The target is an FeS cluster biogenesis domain-containing protein from Carnobacteriaceae: MYLTITESAQKKIETTCSRHPGQLVFYYESRIGCTCGNNGIFLLKIIQQNDPELDATISSSLGDLPVQGWSLPFLDDEMKLDYNETKSTLVLRSNSGLINDNLLILNDANQAVF

The starting antibody Fv, with heavy (HC) and light (LC) chains each numbered sequentially: VH: QVQLVQSGAEVKKPGASVKVSCKASGYTFTDYDINWMRQAPGQGLEWMGMIDPVEGSTTYADKFQGRVTFTLDTSISTAYMELSRLRSDDTAVYYCARQDGMSFSFDYWGQGTLVTVSS VL: DVVMTQSPLSLPVTLGQPASISCRSSQSLPEQFNKYYVHWYLQKPGQSPQLLIYLGSKRFSGVPDRFSGSGSGTDFTLKISRVEAEDVGVYYCMQSLLLPLTFGQGTKLEIK

The predicted pose of the binder on its target:
Amino acid sequence: MYLTITESAQKKIETTCSRHPGQLVFYYESRIGCTCGNNGIFLLKIIQQNDPELDATISSSLGDLPVQGWSLPFLDDEMKLDYNETKSTLVLRSNSGLINDNLLILNDANQAVF
Amino acid sequence: QVQLVQSGAEVKKPGASVKVSCKASGYTFTDYDINWMRQAPGQGLEWMGMIDPVEGSTTYADKFQGRVTFTLDTSISTAYMELSRLRSDDTAVYYCARQDGMSFSFDYWGQGTLVTVSS
Amino acid sequence: DVVMTQSPLSLPVTLGQPASISCRSSQSLPEQFNKYYVHWYLQKPGQSPQLLIYLGSKRFSGVPDRFSGSGSGTDFTLKISRVEAEDVGVYYCMQSLLLPLTFGQGTKLEIK
Repeated sequence: MYLTITESAQKKIETTCSRHPGQLVFYYESRIGCTCGNNGIFLLKIIQQNDPELDATISSSLGDLPVQGWSLPFLDDEMKLDYNETKSTLVLRSNSGLINDNLLILNDANQAVF
Repeated sequence: QVQLVQSGAEVKKPGASVKVSCKASGYTFTDYDINWMRQAPGQGLEWMGMIDPVEGSTTYADKFQGRVTFTLDTSISTAYMELSRLRSDDTAVYYCARQDGMSFSFDYWGQGTLVTVSS
Repeated sequence: DVVMTQSPLSLPVTLGQPASISCRSSQSLPEQFNKYYVHWYLQKPGQSPQLLIYLGSKRFSGVPDRFSGSGSGTDFTLKISRVEAEDVGVYYCMQSLLLPLTFGQGTKLEIK
């Protein structure tokens, strides 16, 4: 399972992390308000303390990213995180299609910092 | 040339408060977080917390939460650390340092401020 | 909290000889952006700490090339290829990724 992070996405993530100290993790947020299914959404978080739920990793072009191990079945073997210059959004795709067209980076208080 | 100049030494009694200043020069003050450390006599370095000069947001080490307050005056490029309810084990040299946003290292430090708490 | 443990705590060295200081973290420090957020500082007698090595291995501006850093995971090392009199002081490692930011307890380097 591999996540390719494009150069443009990397620059935006690094800029955000430079203003928000902590560990960058890949995170499945299950508390997304769709009543027709229990679908969550993948996003990035900057955490300041270790979280024992983050018990797996995803290999990426930037190194290994911690993730909830139970969330891995929702992902594909190959994924790409890109930056949409026109919309100023991070976009996560896989071989099966779009996963998240507005991928947020949250801080430890679940506030968007990107 | 980057420089952090701190206020002078202080002698306090237990239960008092102290406010240490840290004046920055030689760089754009709002580009770098200010971190505060202390060093008790003959001891190692201890991180107290940090402040973001853009938003004024603060992070305090748990040990100091509720006793320490970081503030800024961006018009004079100065950071402040106030420590209240002082006790004798707060006797230390207090340092400010600026934090590089790419590495999170402390590339420039103030000269230190000795705070002595004695009854 | 991440505990940074230095070894040795006292390091007497003959002038011109190499020196090596170890720093071990209590947990694997995350490699982020292919970098280790571990740094080394020198506090010379009567002075403030000064940055020597950042991101595990990079020398700060003005630091002589006899200083080098290496390491990964839990184990980080500072090396001085030839100790000079001006190298006397206390060396600290620090991790800067997880809060609280934490320093090692220090290694006092002395010329014997």

Every structure and outcome here is computed, and none is measured.

## HC Phe104 to Tyr

HC Phe104, in CDR-H3, rests against target Pro21. Is predicted binding preserved with Tyr here? Preserved and greatly improved, making this variant the current lead. Tyr keeps Pro21, adds packing against target Cys17 and hydrogen-bonds to that residue's backbone. The added hydroxyl probably anchors the ring.

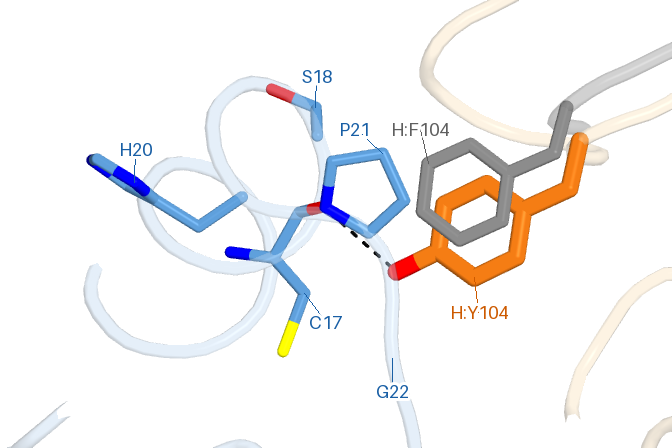
HC Phe104 (gray) to Tyr (orange), with target Cys17, Pro21 and their neighbors in blue. In every panel, a dashed line is a polar contact in that particular model; the text follows the consensus of the predictions, so the two can differ.

## HC Gly101 to Met

HC Gly101 only grazes target Cys17 and Ser18. True or false: Met would favor binding? False; it is predicted to disfavor binding strongly. Met does contact Ser18, so the loop may need glycine's small size or flexibility.

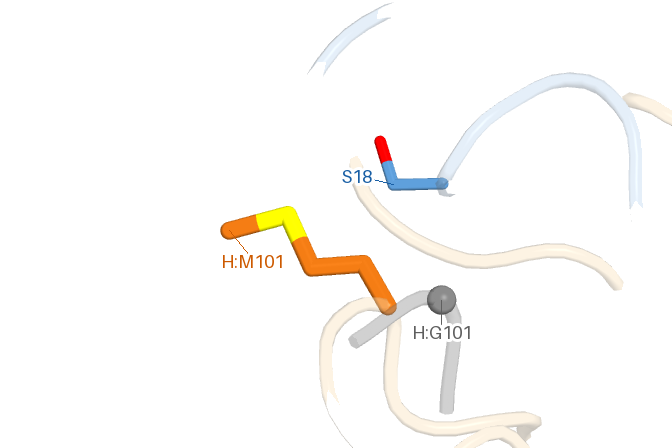
HC Gly101 to Met, beside target Ser18.

## HC Tyr104 to Phe, LC Leu97 to Val

HC Tyr104 holds target Cys17 and Pro21, while LC Leu97, in CDR-L3, leans on target Gln23. Could Phe and Val cost the binder some grip? Yes, the predicted grip loosens sharply. No reliable bound structure emerges, so the missing hydroxyl is only a suspect.

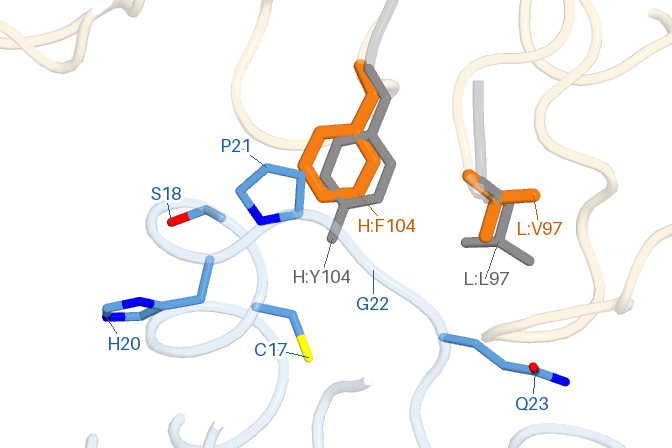
HC Tyr104 to Phe and LC Leu97 to Val, with target Cys17, Pro21 and Gln23.

## HC Tyr104 to His

Does His, taking over from Tyr against target Cys17 and Pro21, outperform the current lead? No, it is predicted to underperform badly. His keeps the Cys17 hydrogen bond but loses the packing, and contacts gained elsewhere do not compensate. The bond alone seems insufficient.

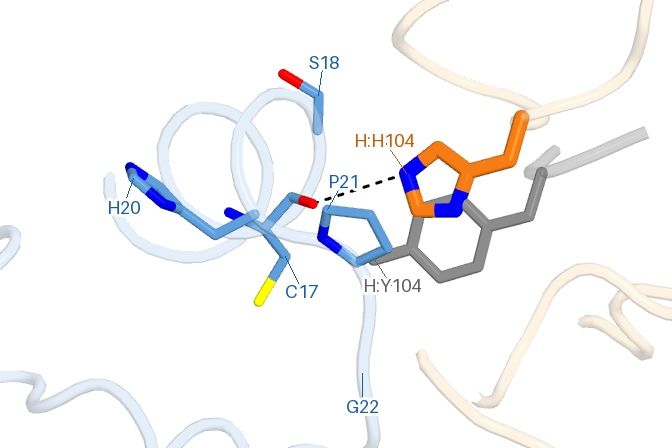
HC Tyr104 to His, near target Cys17 and Pro21.

## HC Tyr104 to Gln, LC Phe33 to Leu

LC Phe33, in CDR-L1, nestles among target Ile13, Glu14, Cys17, Leu24 and Leu62. Is Leu here, together with Gln replacing HC Tyr104, deleterious? Yes, predicted binding falls steeply. Gln merely brushes the target, and Leu loses Ile13 and Leu24. Either missing ring could contribute.

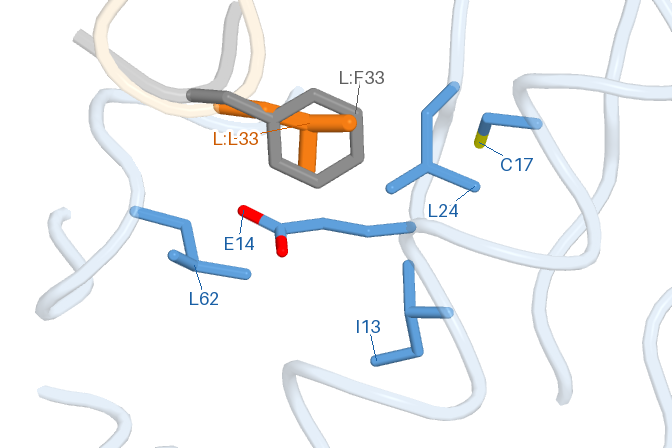
LC Phe33 to Leu, among target Ile13, Glu14, Cys17, Leu24 and Leu62.

## LC Leu97 to Phe

LC Leu97 lies against target Gln23. Is binding preserved with Phe? No, predicted binding is reduced. Phe keeps Gln23 and adds a backbone hydrogen bond with target Gly22, so the contacts do not explain the decline.

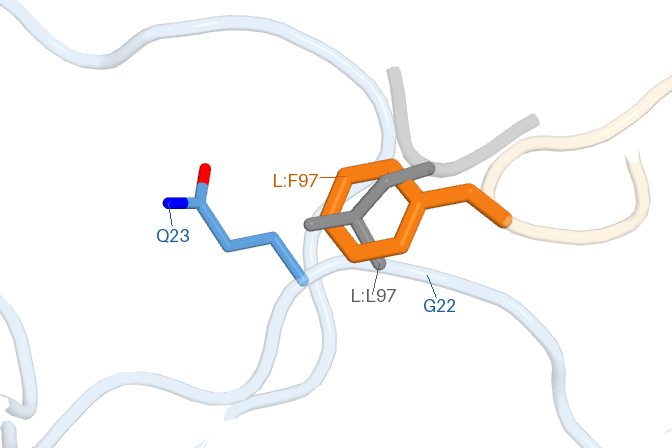
LC Leu97 to Phe, beside target Gly22 and Gln23.

## HC Asp33 to Trp

HC Asp33, in CDR-H1, hardly reaches target Pro21. True or false: Trp would favor binding? True, by a large predicted margin, and this variant becomes the current lead. Trp covers Pro21 and hydrogen-bonds to the backbone of target Arg19, although LC Phe33 loses target Leu24. The indole likely suits this spot by offering both a flat face for proline and an NH donor.

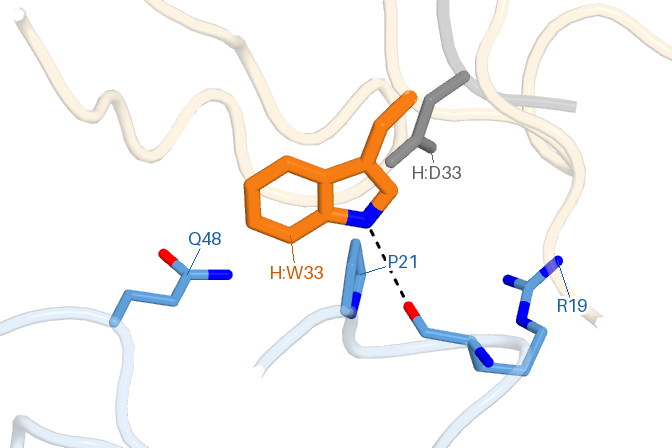
HC Asp33 to Trp, with target Arg19, Pro21 and Gln48.

## HC Trp33 to Thr, HC Gly101 to Tyr

HC Trp33 now engages target Arg19 and Pro21, while HC Gly101 skims target Cys17 and Ser18. Could Thr and Tyr loosen the grip? Yes, the modelled grip is far weaker. Tyr meets Ser18, but Thr makes no lasting contact, and HC Tyr104 and LC Asn34 lose hydrogen bonds. Both changes may share the blame.

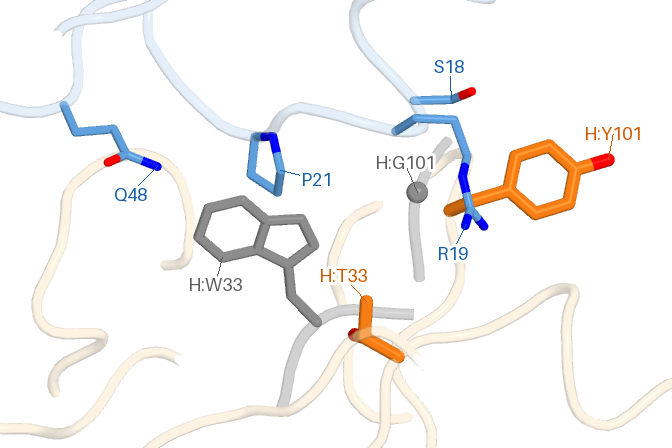
HC Trp33 to Thr and HC Gly101 to Tyr, with target Ser18, Arg19 and Pro21.

## LC Leu98 to Ile

LC Leu98 also touches target Gln23. Is it correct to say that the Ile variant outperforms the current lead? Incorrect; predicted binding is on par, and Leu stays. Ile scarcely reaches Gln23, suggesting that this contact contributes little.

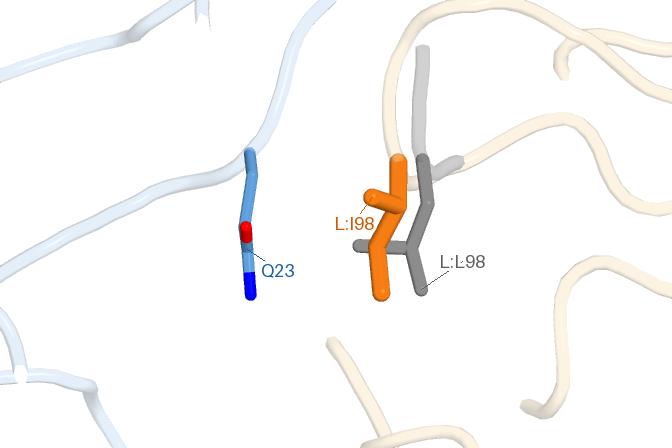
LC Leu98 to Ile, beside target Gln23.

## HC Asp31 to Trp, LC Phe33 to Tyr

HC Asp31 grazes target Arg19, and LC Phe33 sits between the target's helix and its Leu62. Is the pairing of Trp and Tyr deleterious? Yes, severely so in the prediction. There is no dependable structure to inspect. A hydroxyl may be unwelcome in Phe's largely nonpolar niche, but Trp could also be responsible.

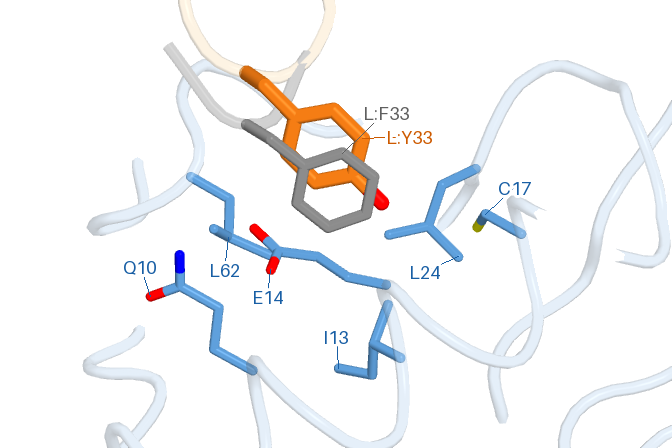
LC Phe33 to Tyr, with target Ile13, Glu14, Cys17 and Leu62.

## HC Asp31 to Glu, LC Leu97 to Gln

These binder residues border target Arg19 and Gln23, respectively. Is binding preserved with Glu and Gln? No, predicted binding is much reduced. Glu finds no stable partner, Gln only brushes target Gly22 and Gln23, and HC Tyr104 loses its packing against target Cys17. Losing leucine's nonpolar contact may matter, though the pair leaves this unresolved.

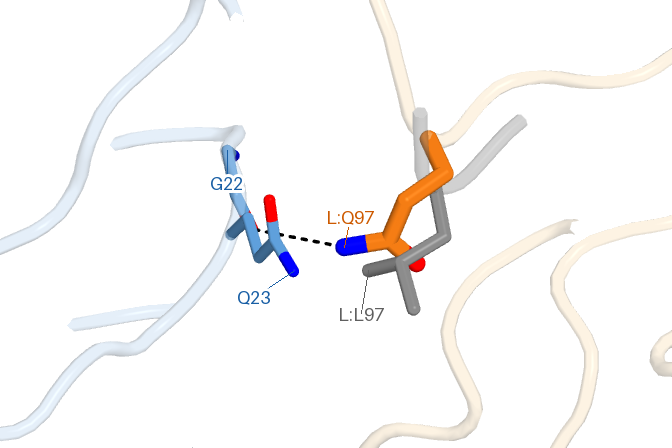
LC Leu97 to Gln, beside target Gly22 and Gln23.

## HC Asp31 to Tyr

HC Asp31 makes only glancing contact with target Arg19. True or false: Tyr would favor binding? False; predicted binding is essentially unaffected, and Asp stays. Tyr does settle against Arg19, but this contact apparently brings little net benefit.

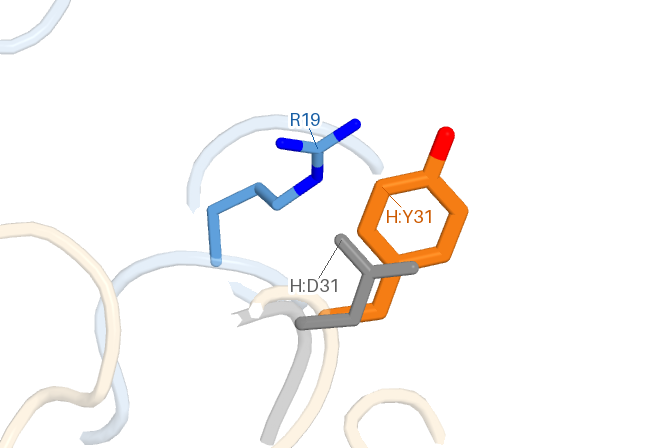
HC Asp31 to Tyr, beside target Arg19.

## HC Tyr104 to Phe

In the current lead, HC Tyr104 contacts target Cys17, Pro21 and Gly22, hydrogen-bonding to the Cys17 and Gly22 backbones. Could Phe cost some grip? Yes, the predicted grip loosens. Only the Pro21 contact remains at this position, which again points to the hydroxyl as an anchor.

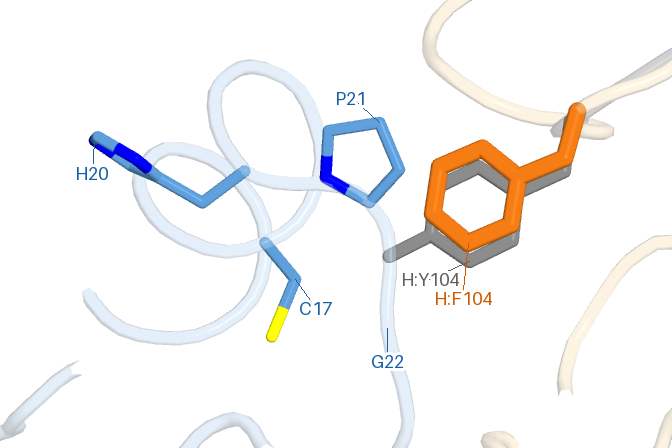
HC Tyr104 to Phe, with target Cys17, His20, Pro21 and Gly22.

## LC Gln32 to Ile, LC Phe33 to Leu

LC Gln32 hydrogen-bonds to the backbones of target Gly22 and Leu24, while LC Phe33 meets the target's helix. Does a variant with Ile and Leu outperform the current lead? No, its computed binding is far poorer. Ile keeps only target Gln23, and Leu only target Leu62. Ile has no amide to make those bonds, and the lost helix packing probably adds to the cost.

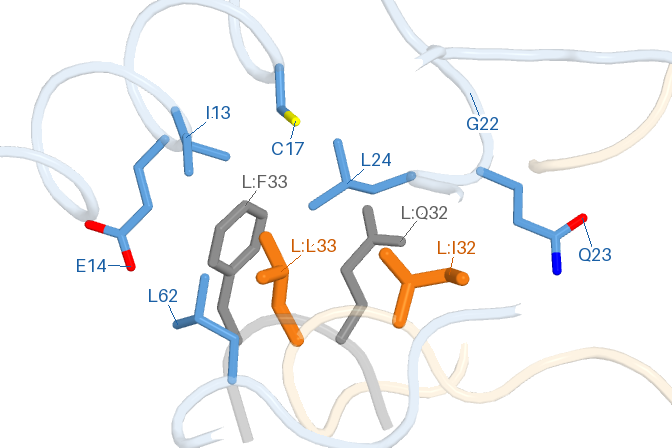
LC Gln32 to Ile and LC Phe33 to Leu, with target Cys17, Gly22, Gln23, Leu24 and Leu62.

## LC Phe33 to Thr

LC Phe33 spans target Ile13, Glu14, Cys17 and Leu62. Is Thr deleterious here? Yes, the predicted loss is large. Thr retains the packing and backbone bond with Leu62 but leaves the helix, and LC Asn34 loses its own Leu62 bond. Thr seems too short to bridge the gap.

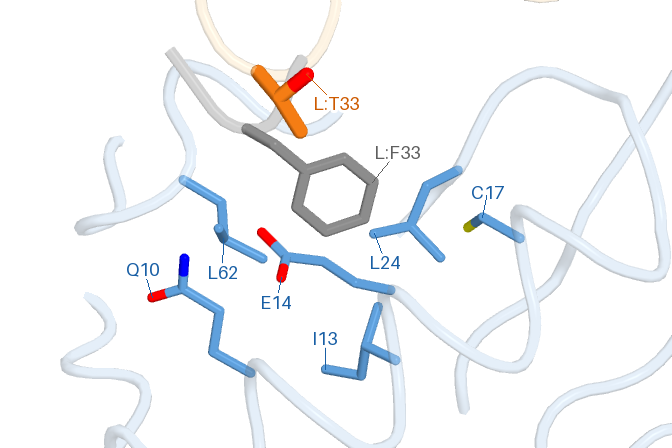
LC Phe33 to Thr, among target Ile13, Glu14, Cys17 and Leu62.

## HC Tyr104 to Ser

Is binding preserved when Ser, which also carries a hydroxyl, replaces Tyr against target Cys17, Pro21 and Gly22? No, predicted binding drops sharply. Ser makes no persistent contact, suggesting that the ring is needed both to pack and to deliver the hydroxyl.

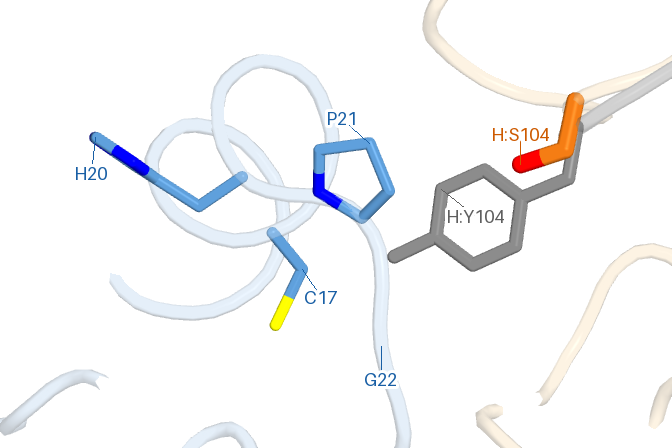
HC Tyr104 to Ser, with target Cys17, His20, Pro21 and Gly22.

## LC Leu99 to Tyr, LC Leu101 to Met

In CDR-L3, LC Leu99 rests on target Gln48, while LC Leu101 has no consistent target contact. True or false: Tyr and Met would favor binding? True; predicted binding improves, and the pair is kept. Tyr reaches target Gly22 as well as Gln48, while Met still lacks a steady contact. The broader ring may help, but neither change is tested alone.

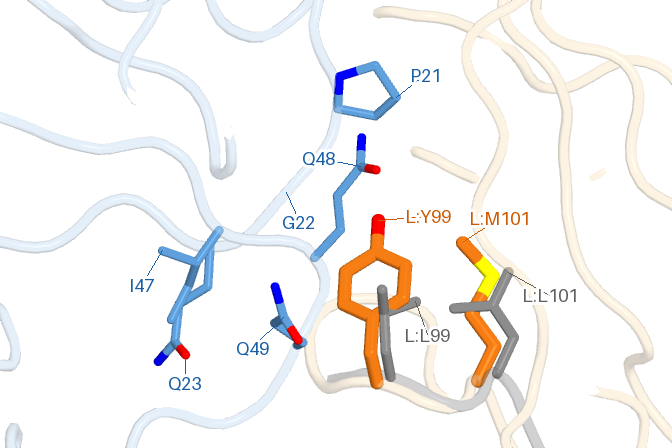
LC Leu99 to Tyr and LC Leu101 to Met, with target Gly22, Gln48 and their neighbors.

## What the predictions favor

The best design overall carries HC Trp33, HC Tyr104, LC Tyr99 and LC Met101, and is predicted to bind far better than the start: VH: QVQLVQSGAEVKKPGASVKVSCKASGYTFTDYWINWMRQAPGQGLEWMGMIDPVEGSTTYADKFQGRVTFTLDTSISTAYMELSRLRSDDTAVYYCARQDGMSYSFDYWGQGTLVTVSS VL: DVVMTQSPLSLPVTLGQPASISCRSSQSLPEQFNKYYVHWYLQKPGQSPQLLIYLGSKRFSGVPDRFSGSGSGTDFTLKISRVEAEDVGVYYCMQSLLYPMTFGQGTKLEIK

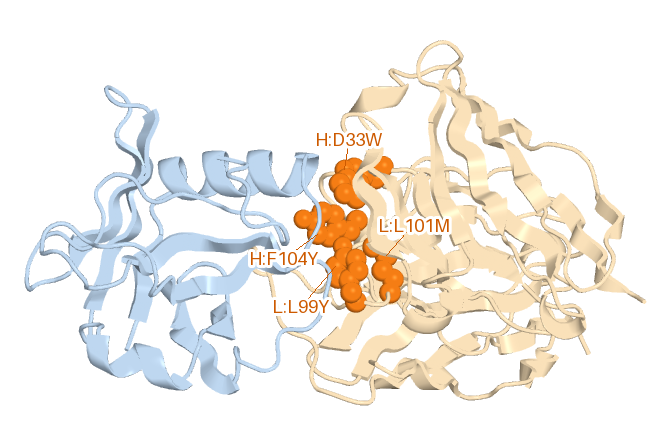
The final complex, with the target pale blue, the binder pale orange and side chains that differ from the start as orange spheres.

The predictions favor side chains that combine packing with hydrogen bonds to the target's backbone around Pro21. HC Trp33 and HC Tyr104 do both, and each brings a large computed gain. LC Gln32 similarly engages target Gly22 and Leu24, though its contribution is never isolated.

At LC 33, the preference is for Phe, whose nonpolar ring bridges the target's helix and its Leu62. Leu is favored at LC 97 against target Gln23, and LC Tyr99 with LC Met101 is favored as a pair.

The changes to avoid, by these predictions, are shrinking LC Phe33, removing the ring or hydroxyl of HC Tyr104, and adding bulk at HC Gly101. HC 31 tolerates Tyr and LC 98 tolerates Ile, but neither improves predicted binding.